A glutamine on the face of a helix stood in the middle of the site, with a loop just beyond the helix's end and a second helix alongside. The target was a polymerase nucleotidyl transferase domain-containing protein from Cytophagales, and the binder an antibody Fv. Every structure and outcome here was computed, and none was measured in a laboratory.

Target: MEATINPAIEPIVREFKTALQAMYGDRLREVILYGSYARGDYDDESDIDLMVVLSDEKVNTIGEVWKMGDLTTGLLFDYGKVISVLPVAASRFTTSYMPVYQNARREGIML

Starting design: VH: QVQLVQSGAEVKKPGSSVKVSCKASGGNFRFSAFNWVRQAPGQGLEWMGGIFPYNGDANYAQKFQGRVTITADKSTSTAYMELSSLRSEDTAVYYCARLEPSGSSSYEYSEVWGQGTTVTVSS VL: QSVLTQPPSASGTPGQRVTISCSGSSSKIGSSSINWYQQLPGTAPKLLIYDNNKRASGVPDRFSGSKSGTSASLAISGLQSEDEADYYCAASLGNFYSYVFGGGIKLTVL

In silico complex, binder last:
Amino acid sequence: MEATINPAIEPIVREFKTALQAMYGDRLREVILYGSYARGDYDDESDIDLMVVLSDEKVNTIGEVWKMGDLTTGLLFDYGKVISVLPVAASRFTTSYMPVYQNARREGIML
Amino acid sequence: QVQLVQSGAEVKKPGSSVKVSCKASGGNFRFSAFNWVRQAPGQGLEWMGGIFPYNGDANYAQKFQGRVTITADKSTSTAYMELSSLRSEDTAVYYCARLEPSGSSSYEYSEVWGQGTTVTVSS
Amino acid sequence: QSVLTQPPSASGTPGQRVTISCSGSSSKIGSSSINWYQQLPGTAPKLLIYDNNKRASGVPDRFSGSKSGTSASLAISGLQSEDEADYYCAASLGNFYSYVFGGGIKLTVL
């Protein structure tokens, strides 16, 4: 029922979500931890994989990644962890058969 | 606990500029958002613009675009609003408001307002 | 272009329930997070309700918010004389540093 986030990364993902709440307001639907930190098979070199689900009908993925760049760079500087962000429209997240979205739906931890 | 203290009242001549400060204490300044709202005598609240200090991103109401500059200084936990080319209709109380996200749920925050700064523009 | 519209005034008697409205286009009301503010005479505004129906810290539960279609509402139950104030709705414009305010409504407690 309750997903457990690795305590070593929890402050990082919480700060990330806090900043996104201010940056995106009511456009922010979910922030989902996926990949190795969600599966539990991470190592010291693993990226923190975060999916950012937005209410927008269309999401300019490159544009939104660029908008988050100061945030992800700042967290890398503060914590030494690389954050890999994937912005996505909510409709695409729920309906797409691309493996990254299937894996996030299956293994992801909602923040 | 969280407080906002604004700079004092100002009397200005038309055509000049004013810069109002908003000093924040408590909370997490860099992850807070700051909004500037003015209120002319007997009038309603009017949003002027806002800023996210973490990255300096600022947005402005169309009415004030080109005349207002909003900045933030993380080292002093202070937000600023500068309004140029002042006119008599800019006479108002200028408020800053701080919105601090909780970070623990999908859409929660707290909000605190400064005491207001009276700016009077008279010839 | 949508402007948040509020009636200029409302009144009620102590103990009654009053509802204060805020209307606009579906793009301003339906898709936006709506806040409500109280402004007592001579003071700064105070957040009462955010995200349509969430009470700010320290706000009594006799204040409640709702949103439907192109309209948002603030309800005040058990009206008290101290509730006499100006009330504003505001809509978020996509982040925590972009907003638009309604024209405000003066509530008189008779």

Numbering is sequential along each chain, with binder residues marked heavy or light and unmarked ones belonging to the target. Initially, the CDR3 loops met that glutamine, Q21, heavy CDR1 and CDR2 reached both helices, and light CDR1 touched the loop at D26.

The first change, light F96L, replaced a CDR3 phenylalanine that lay against Q21, A22 and G25. Carrying it, the binder was predicted to be far stronger than the start, and it became the running best. Leucine kept those contacts and the backbone hydrogen bond with A22. Heavy S104 and light G94 gained backbone hydrogen bonds to Q21 and R27, respectively, while heavy F31 left T18. The smaller side chain may have let neighbouring loops settle closer.

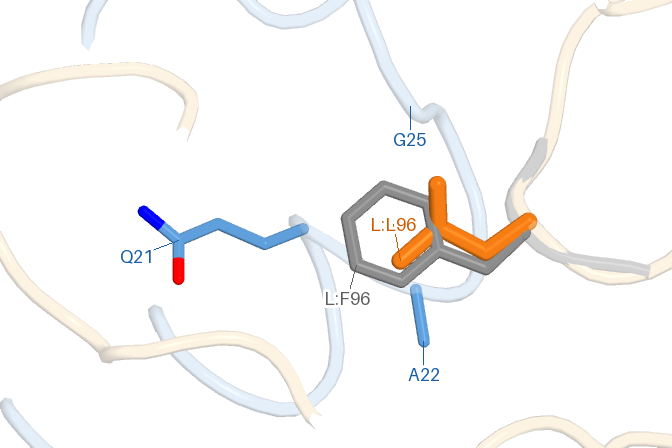
Light F96L beside Q21, A22 and G25, with the old side chain gray, the new one orange and target residues blue. Each close-up shows one of several predicted models, with close polar atoms joined by dashes; a bond that most other predictions lack is treated as absent in the text.

Heavy Y107N and light N95F altered both CDR3 loops, where the tyrosine had rested on G25 and D26 and the asparagine on M23. This variant's predicted binding fell far below the running best. The pose changed, leaving heavy N107 without a steady partner and light F95 grazing V59 and T61. Losing one ring or adding the other could have been responsible.

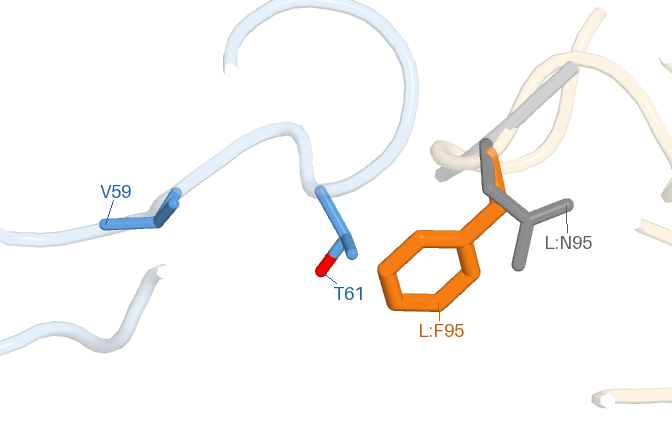
Light N95F near V59 and T61, with the old binder laid onto the new pose.

In heavy CDR3, G103S replaced a glycine with a backbone hydrogen bond to Q21, and E108S a glutamate with no stable contact. With both swapped in, the binder came out stronger in the model and became the running best. Heavy S103 only brushed R14 and T18, while heavy S108 took over backbone bonding to Q21 from heavy positions 103 and 104. Heavy Y107 moved from G25 and D26 onto K17 and Q21, and heavy F31 regained T18. The pair probably helped by reseating the loop.

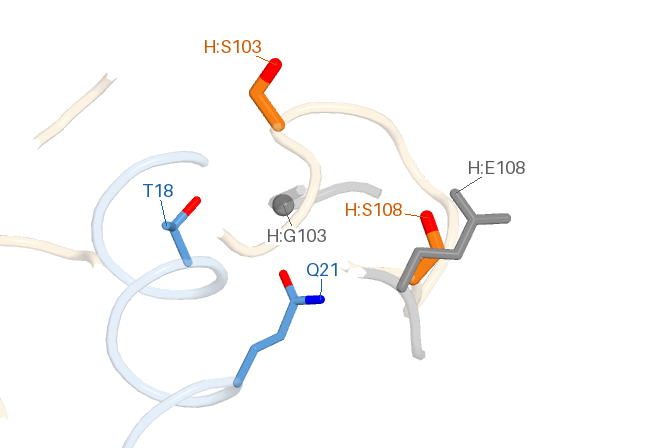
Heavy G103S and E108S with T18 and Q21.

Heavy R30H removed a CDR1 arginine salt-bridged to E15 and D78, and heavy S105Q a CDR3 serine that skimmed K17 and L111. Modelled with the target, this variant seemed a far weaker binder. It docked differently, and neither new residue held a contact. Short, mostly neutral histidine was plausibly a poor partner for the acids, though the glutamine may also have hurt.

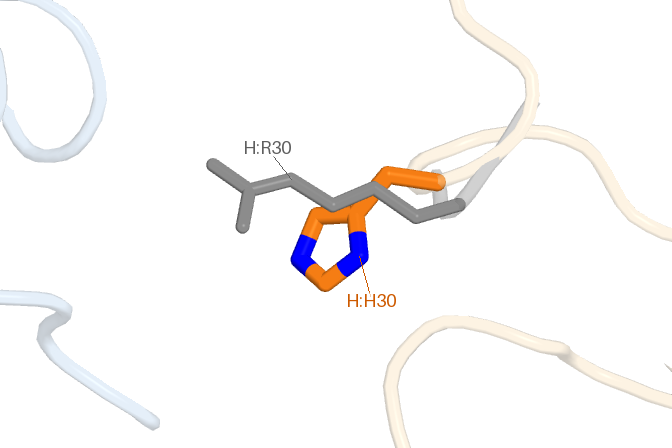
Heavy R30H, with the old binder laid onto the new pose and no target residue near enough to draw.

Heavy F52V replaced a CDR2 ring covering A19, A22 and M23, and heavy S104E a serine with a backbone hydrogen bond to K17. Carrying both, the binder was expected to be far weaker than the running best. No reliable pose emerged, so contacts could not explain the result.

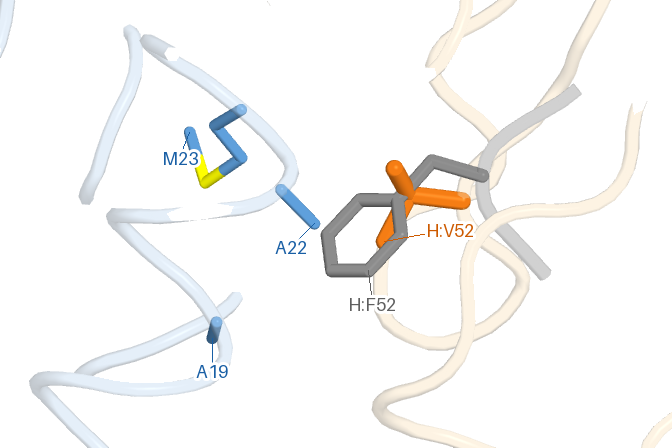
Heavy F52V with A19, A22 and M23.

Heavy Y107E came with light D51K. The tyrosine by now lay against K17, Q21, L28 and E30 and hydrogen-bonded to the backbone of V31 and L111, while the CDR2 aspartate sat near the like-charged D26. Computed binding greatly underperformed the running best. Heavy E107 scarcely reached Q21, light K51 found no partner, and backbone bonds to Q21 and R27 disappeared, although heavy S103 gained one to R14. Losing the tyrosine's broad footprint was the likelier cause.

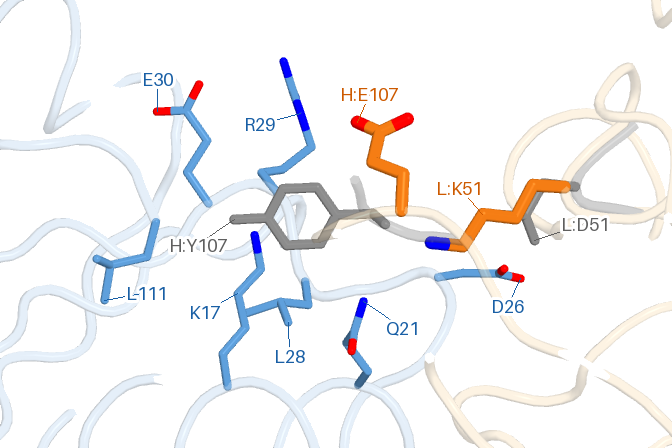
Heavy Y107E and light D51K among K17, Q21, D26, L28, E30 and L111.

Heavy Y54W enlarged a CDR2 ring resting on L71, and heavy S105D replaced the serine near K17 and L111. With these swaps, the binder ended up far weaker in the prediction. Tryptophan spread over D70, L71 and G74, and aspartate made a backbone hydrogen bond to K17, while light G94 lost its bond to R27. The contacts did not readily explain so large a drop.

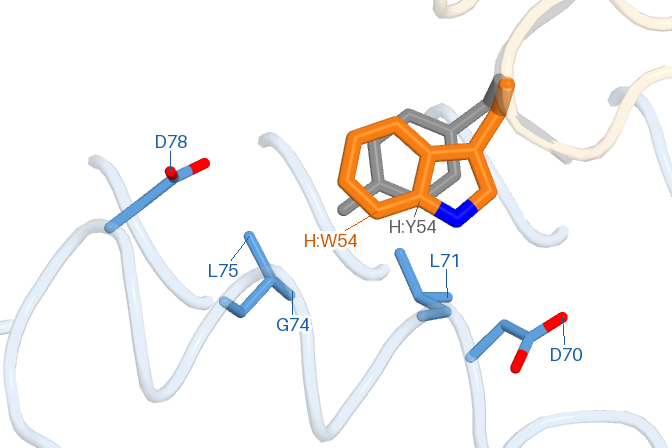
Heavy Y54W against D70, L71 and G74.

Heavy F31I replaced the CDR1 ring lying across E15, T18 and A19, and heavy S105V the same lightly engaged serine. In the modelled complex, this variant appeared to bind far more weakly. Isoleucine held only T18, valine made no lasting contact, and heavy Y107 lost its bond to L111. A branched side chain probably covered the helix less well than a ring, though its effect was not isolated.

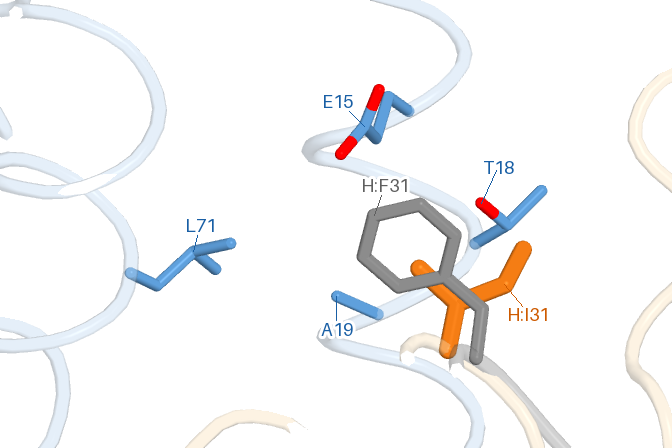
Heavy F31I with E15, T18, A19 and L71.

Heavy F31Y added a hydroxyl to that ring over E15, T18 and A19, while light D51Y replaced the aspartate beside D26. Carrying these changes, the binder was predicted to be stronger and became the running best. Heavy Y31 kept the packing and hydrogen-bonded to E15, light Y51 settled on G25 and D26, and heavy P101 picked up A22. The new bond, added packing and relief of charge repulsion could each have contributed.

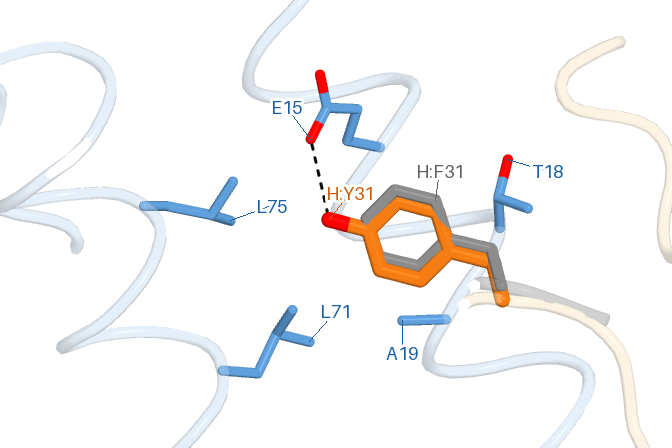
Heavy F31Y with E15, T18, A19, L71 and L75.

Heavy F52V returned alongside heavy S104W, replacing the ring on A19, A22 and M23 and the serine bonded to K17. Predicted binding underperformed the running best. Valine only grazed A22, and tryptophan R14 and K17. Heavy R30 lost its bridge to E15, and light S33 its contact with D26. Valine was probably too small for the nonpolar patch, but the tryptophan may have shared the blame.

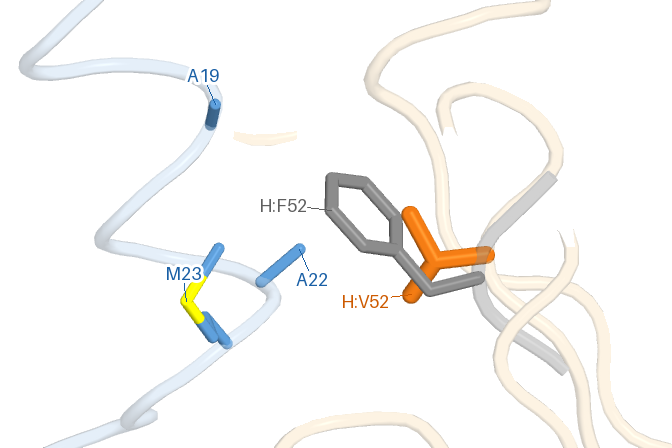
Heavy F52V beside A19, A22 and M23.

Heavy P101R replaced a CDR3 proline seated on Q21 and A22, and light N52S a CDR2 asparagine at the edge of D26. With both in place, the binder was computed to be far weaker. The model could not place it with confidence, so crowding by the long arginine remained a guess.

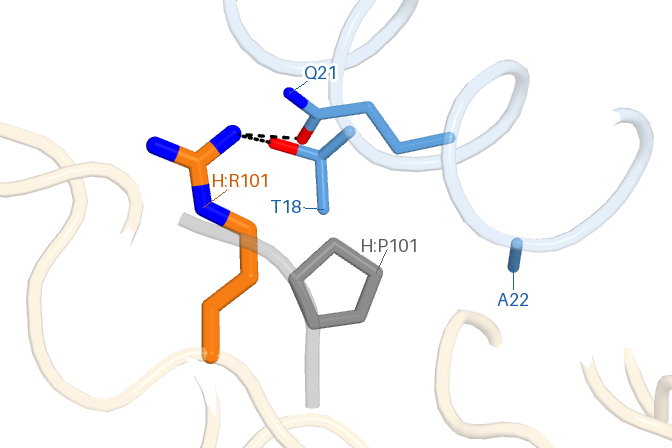
Heavy P101R with T18, Q21 and A22.

Heavy P101I and light N95S changed the proline on Q21 and A22 and the asparagine on M23. Modelled in complex, this variant looked far weaker. Isoleucine met T18 and Q21, and serine only skimmed A22 through G25. Contacts with A19, G25 and R27 were lost elsewhere, although light S33 gained a backbone bond to D26. Either change might have loosened the fit around the helix's end.

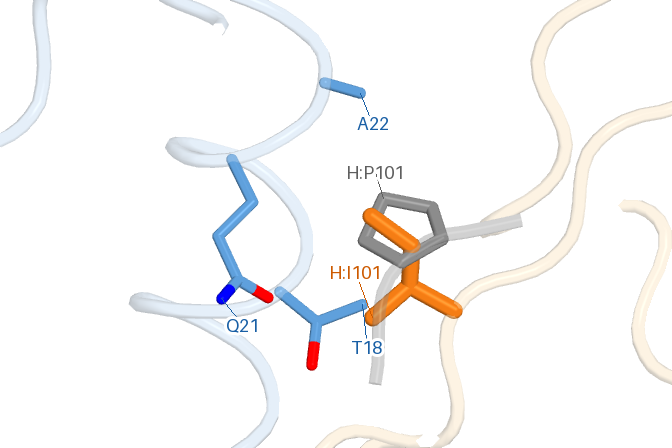
Heavy P101I with T18, Q21 and A22.

Light L96V alone shortened the leucine touching Q21, A22 and G25. Carrying it, the binder was expected to be far weaker than the running best. Valine kept only the packing and backbone bond with A22, and heavy P101 slipped off that residue. Valine apparently lacked reach where phenylalanine had been too bulky.

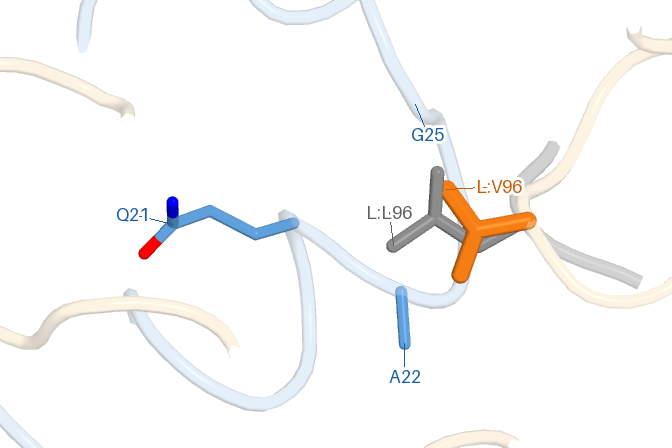
Light L96V with Q21, A22 and G25.

Heavy S103R replaced a serine in glancing contact with R14, K17 and T18. The variant's computed binding fell below the running best. Arginine merely brushed R14, E15 and T18, and may have been repelled by the positive charges of R14 and K17.

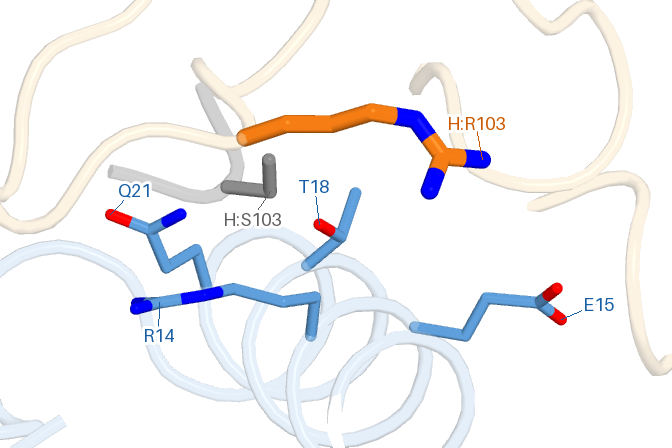
Heavy S103R near R14, E15, T18 and Q21.

Heavy S104D changed the serine with the backbone hydrogen bond to K17. After this swap, the binder was predicted to bind much like the running best, which was retained. Aspartate kept the bond, which presumably depended little on the side chain.

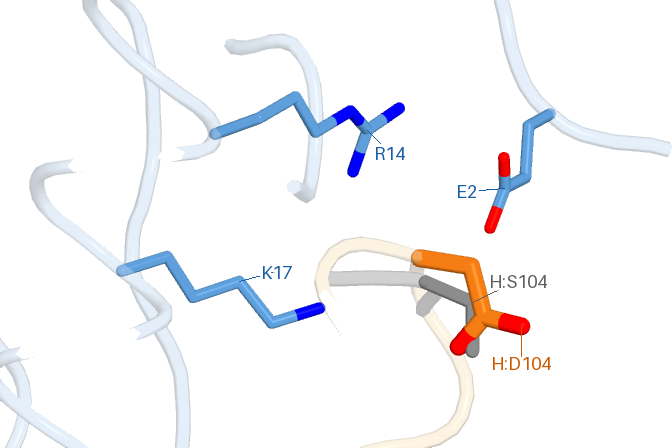
Heavy S104D near E2, R14 and K17.

Heavy P101V, made on its own, replaced the proline resting on Q21 and A22. Modelled in complex with the target, this variant seemed a far weaker binder than the running best. Valine held Q21 but not A22, and heavy Y107 lost its contacts with Q21 and L28 and its bond to the backbone of V31. The rigid proline probably held heavy CDR3 in shape, which would also fit the results with arginine and isoleucine there.

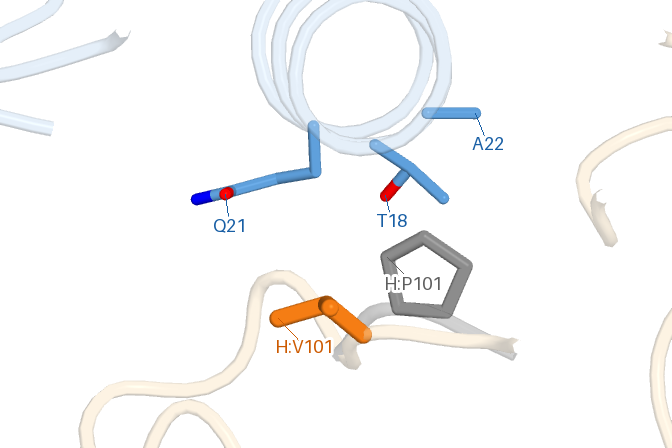
Heavy P101V with T18, Q21 and A22.

Heavy R30K and heavy Y54L replaced the arginine bridging E15 and D78 and the tyrosine on L71. Carrying both, the binder was predicted to be about equal to the running best, and the changes were not kept. Lysine bridged only D78, leucine still met L71, and light S33 left D26. A positive charge and a nonpolar contact apparently sufficed.

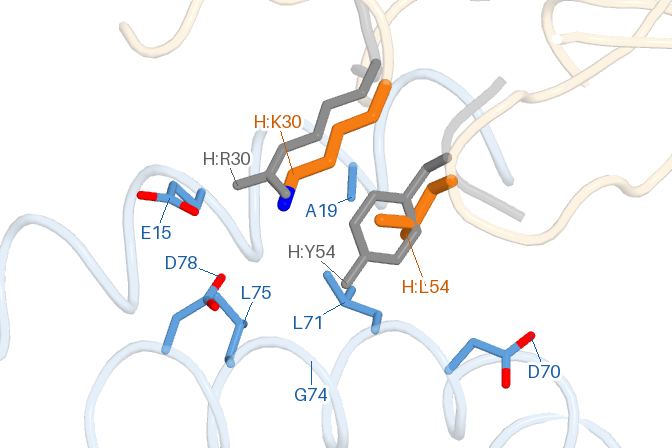
Heavy Y54L and R30K with E15, L71 and D78.

The best design overall combined light F96L and D51Y with heavy F31Y, G103S and E108S, and was predicted to bind far more strongly than the start, with a confidently modelled interface.

Final design: VH: QVQLVQSGAEVKKPGSSVKVSCKASGGNFRYSAFNWVRQAPGQGLEWMGGIFPYNGDANYAQKFQGRVTITADKSTSTAYMELSSLRSEDTAVYYCARLEPSSSSSYSYSEVWGQGTTVTVSS VL: QSVLTQPPSASGTPGQRVTISCSGSSSKIGSSSINWYQQLPGTAPKLLIYYNNKRASGVPDRFSGSKSGTSASLAISGLQSEDEADYYCAASLGNLYSYVFGGGIKLTVL

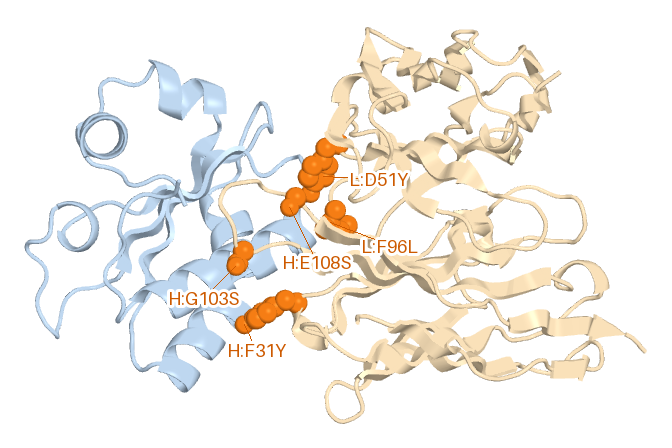
The whole final complex, with the target pale blue, the binder pale orange and side chains that differ from the start as orange spheres.

The predictions favored a close fit around Q21 and A22, with leucine at light 96 and proline at heavy 101, both supported by single changes. Paired changes suggested, less firmly, a set of rings around that centre: heavy Y31 on E15, T18 and A19, heavy F52 on A19, A22 and M23, heavy Y107 between K17 and E30, and light Y51 on G25 and D26. Heavy 30 suited arginine or lysine facing D78, heavy 54 tyrosine or leucine on L71, heavy 103 and 108 serine, and heavy 104 serine or aspartate.

The predictions disfavored valine at light 96 or heavy 101, phenylalanine at light 96 and arginine at heavy 103. Every variant that removed a ring at heavy 31, 52 or 107, put tryptophan at heavy 54, or replaced heavy S105 or light N95 also lost ground, though always with a second change present.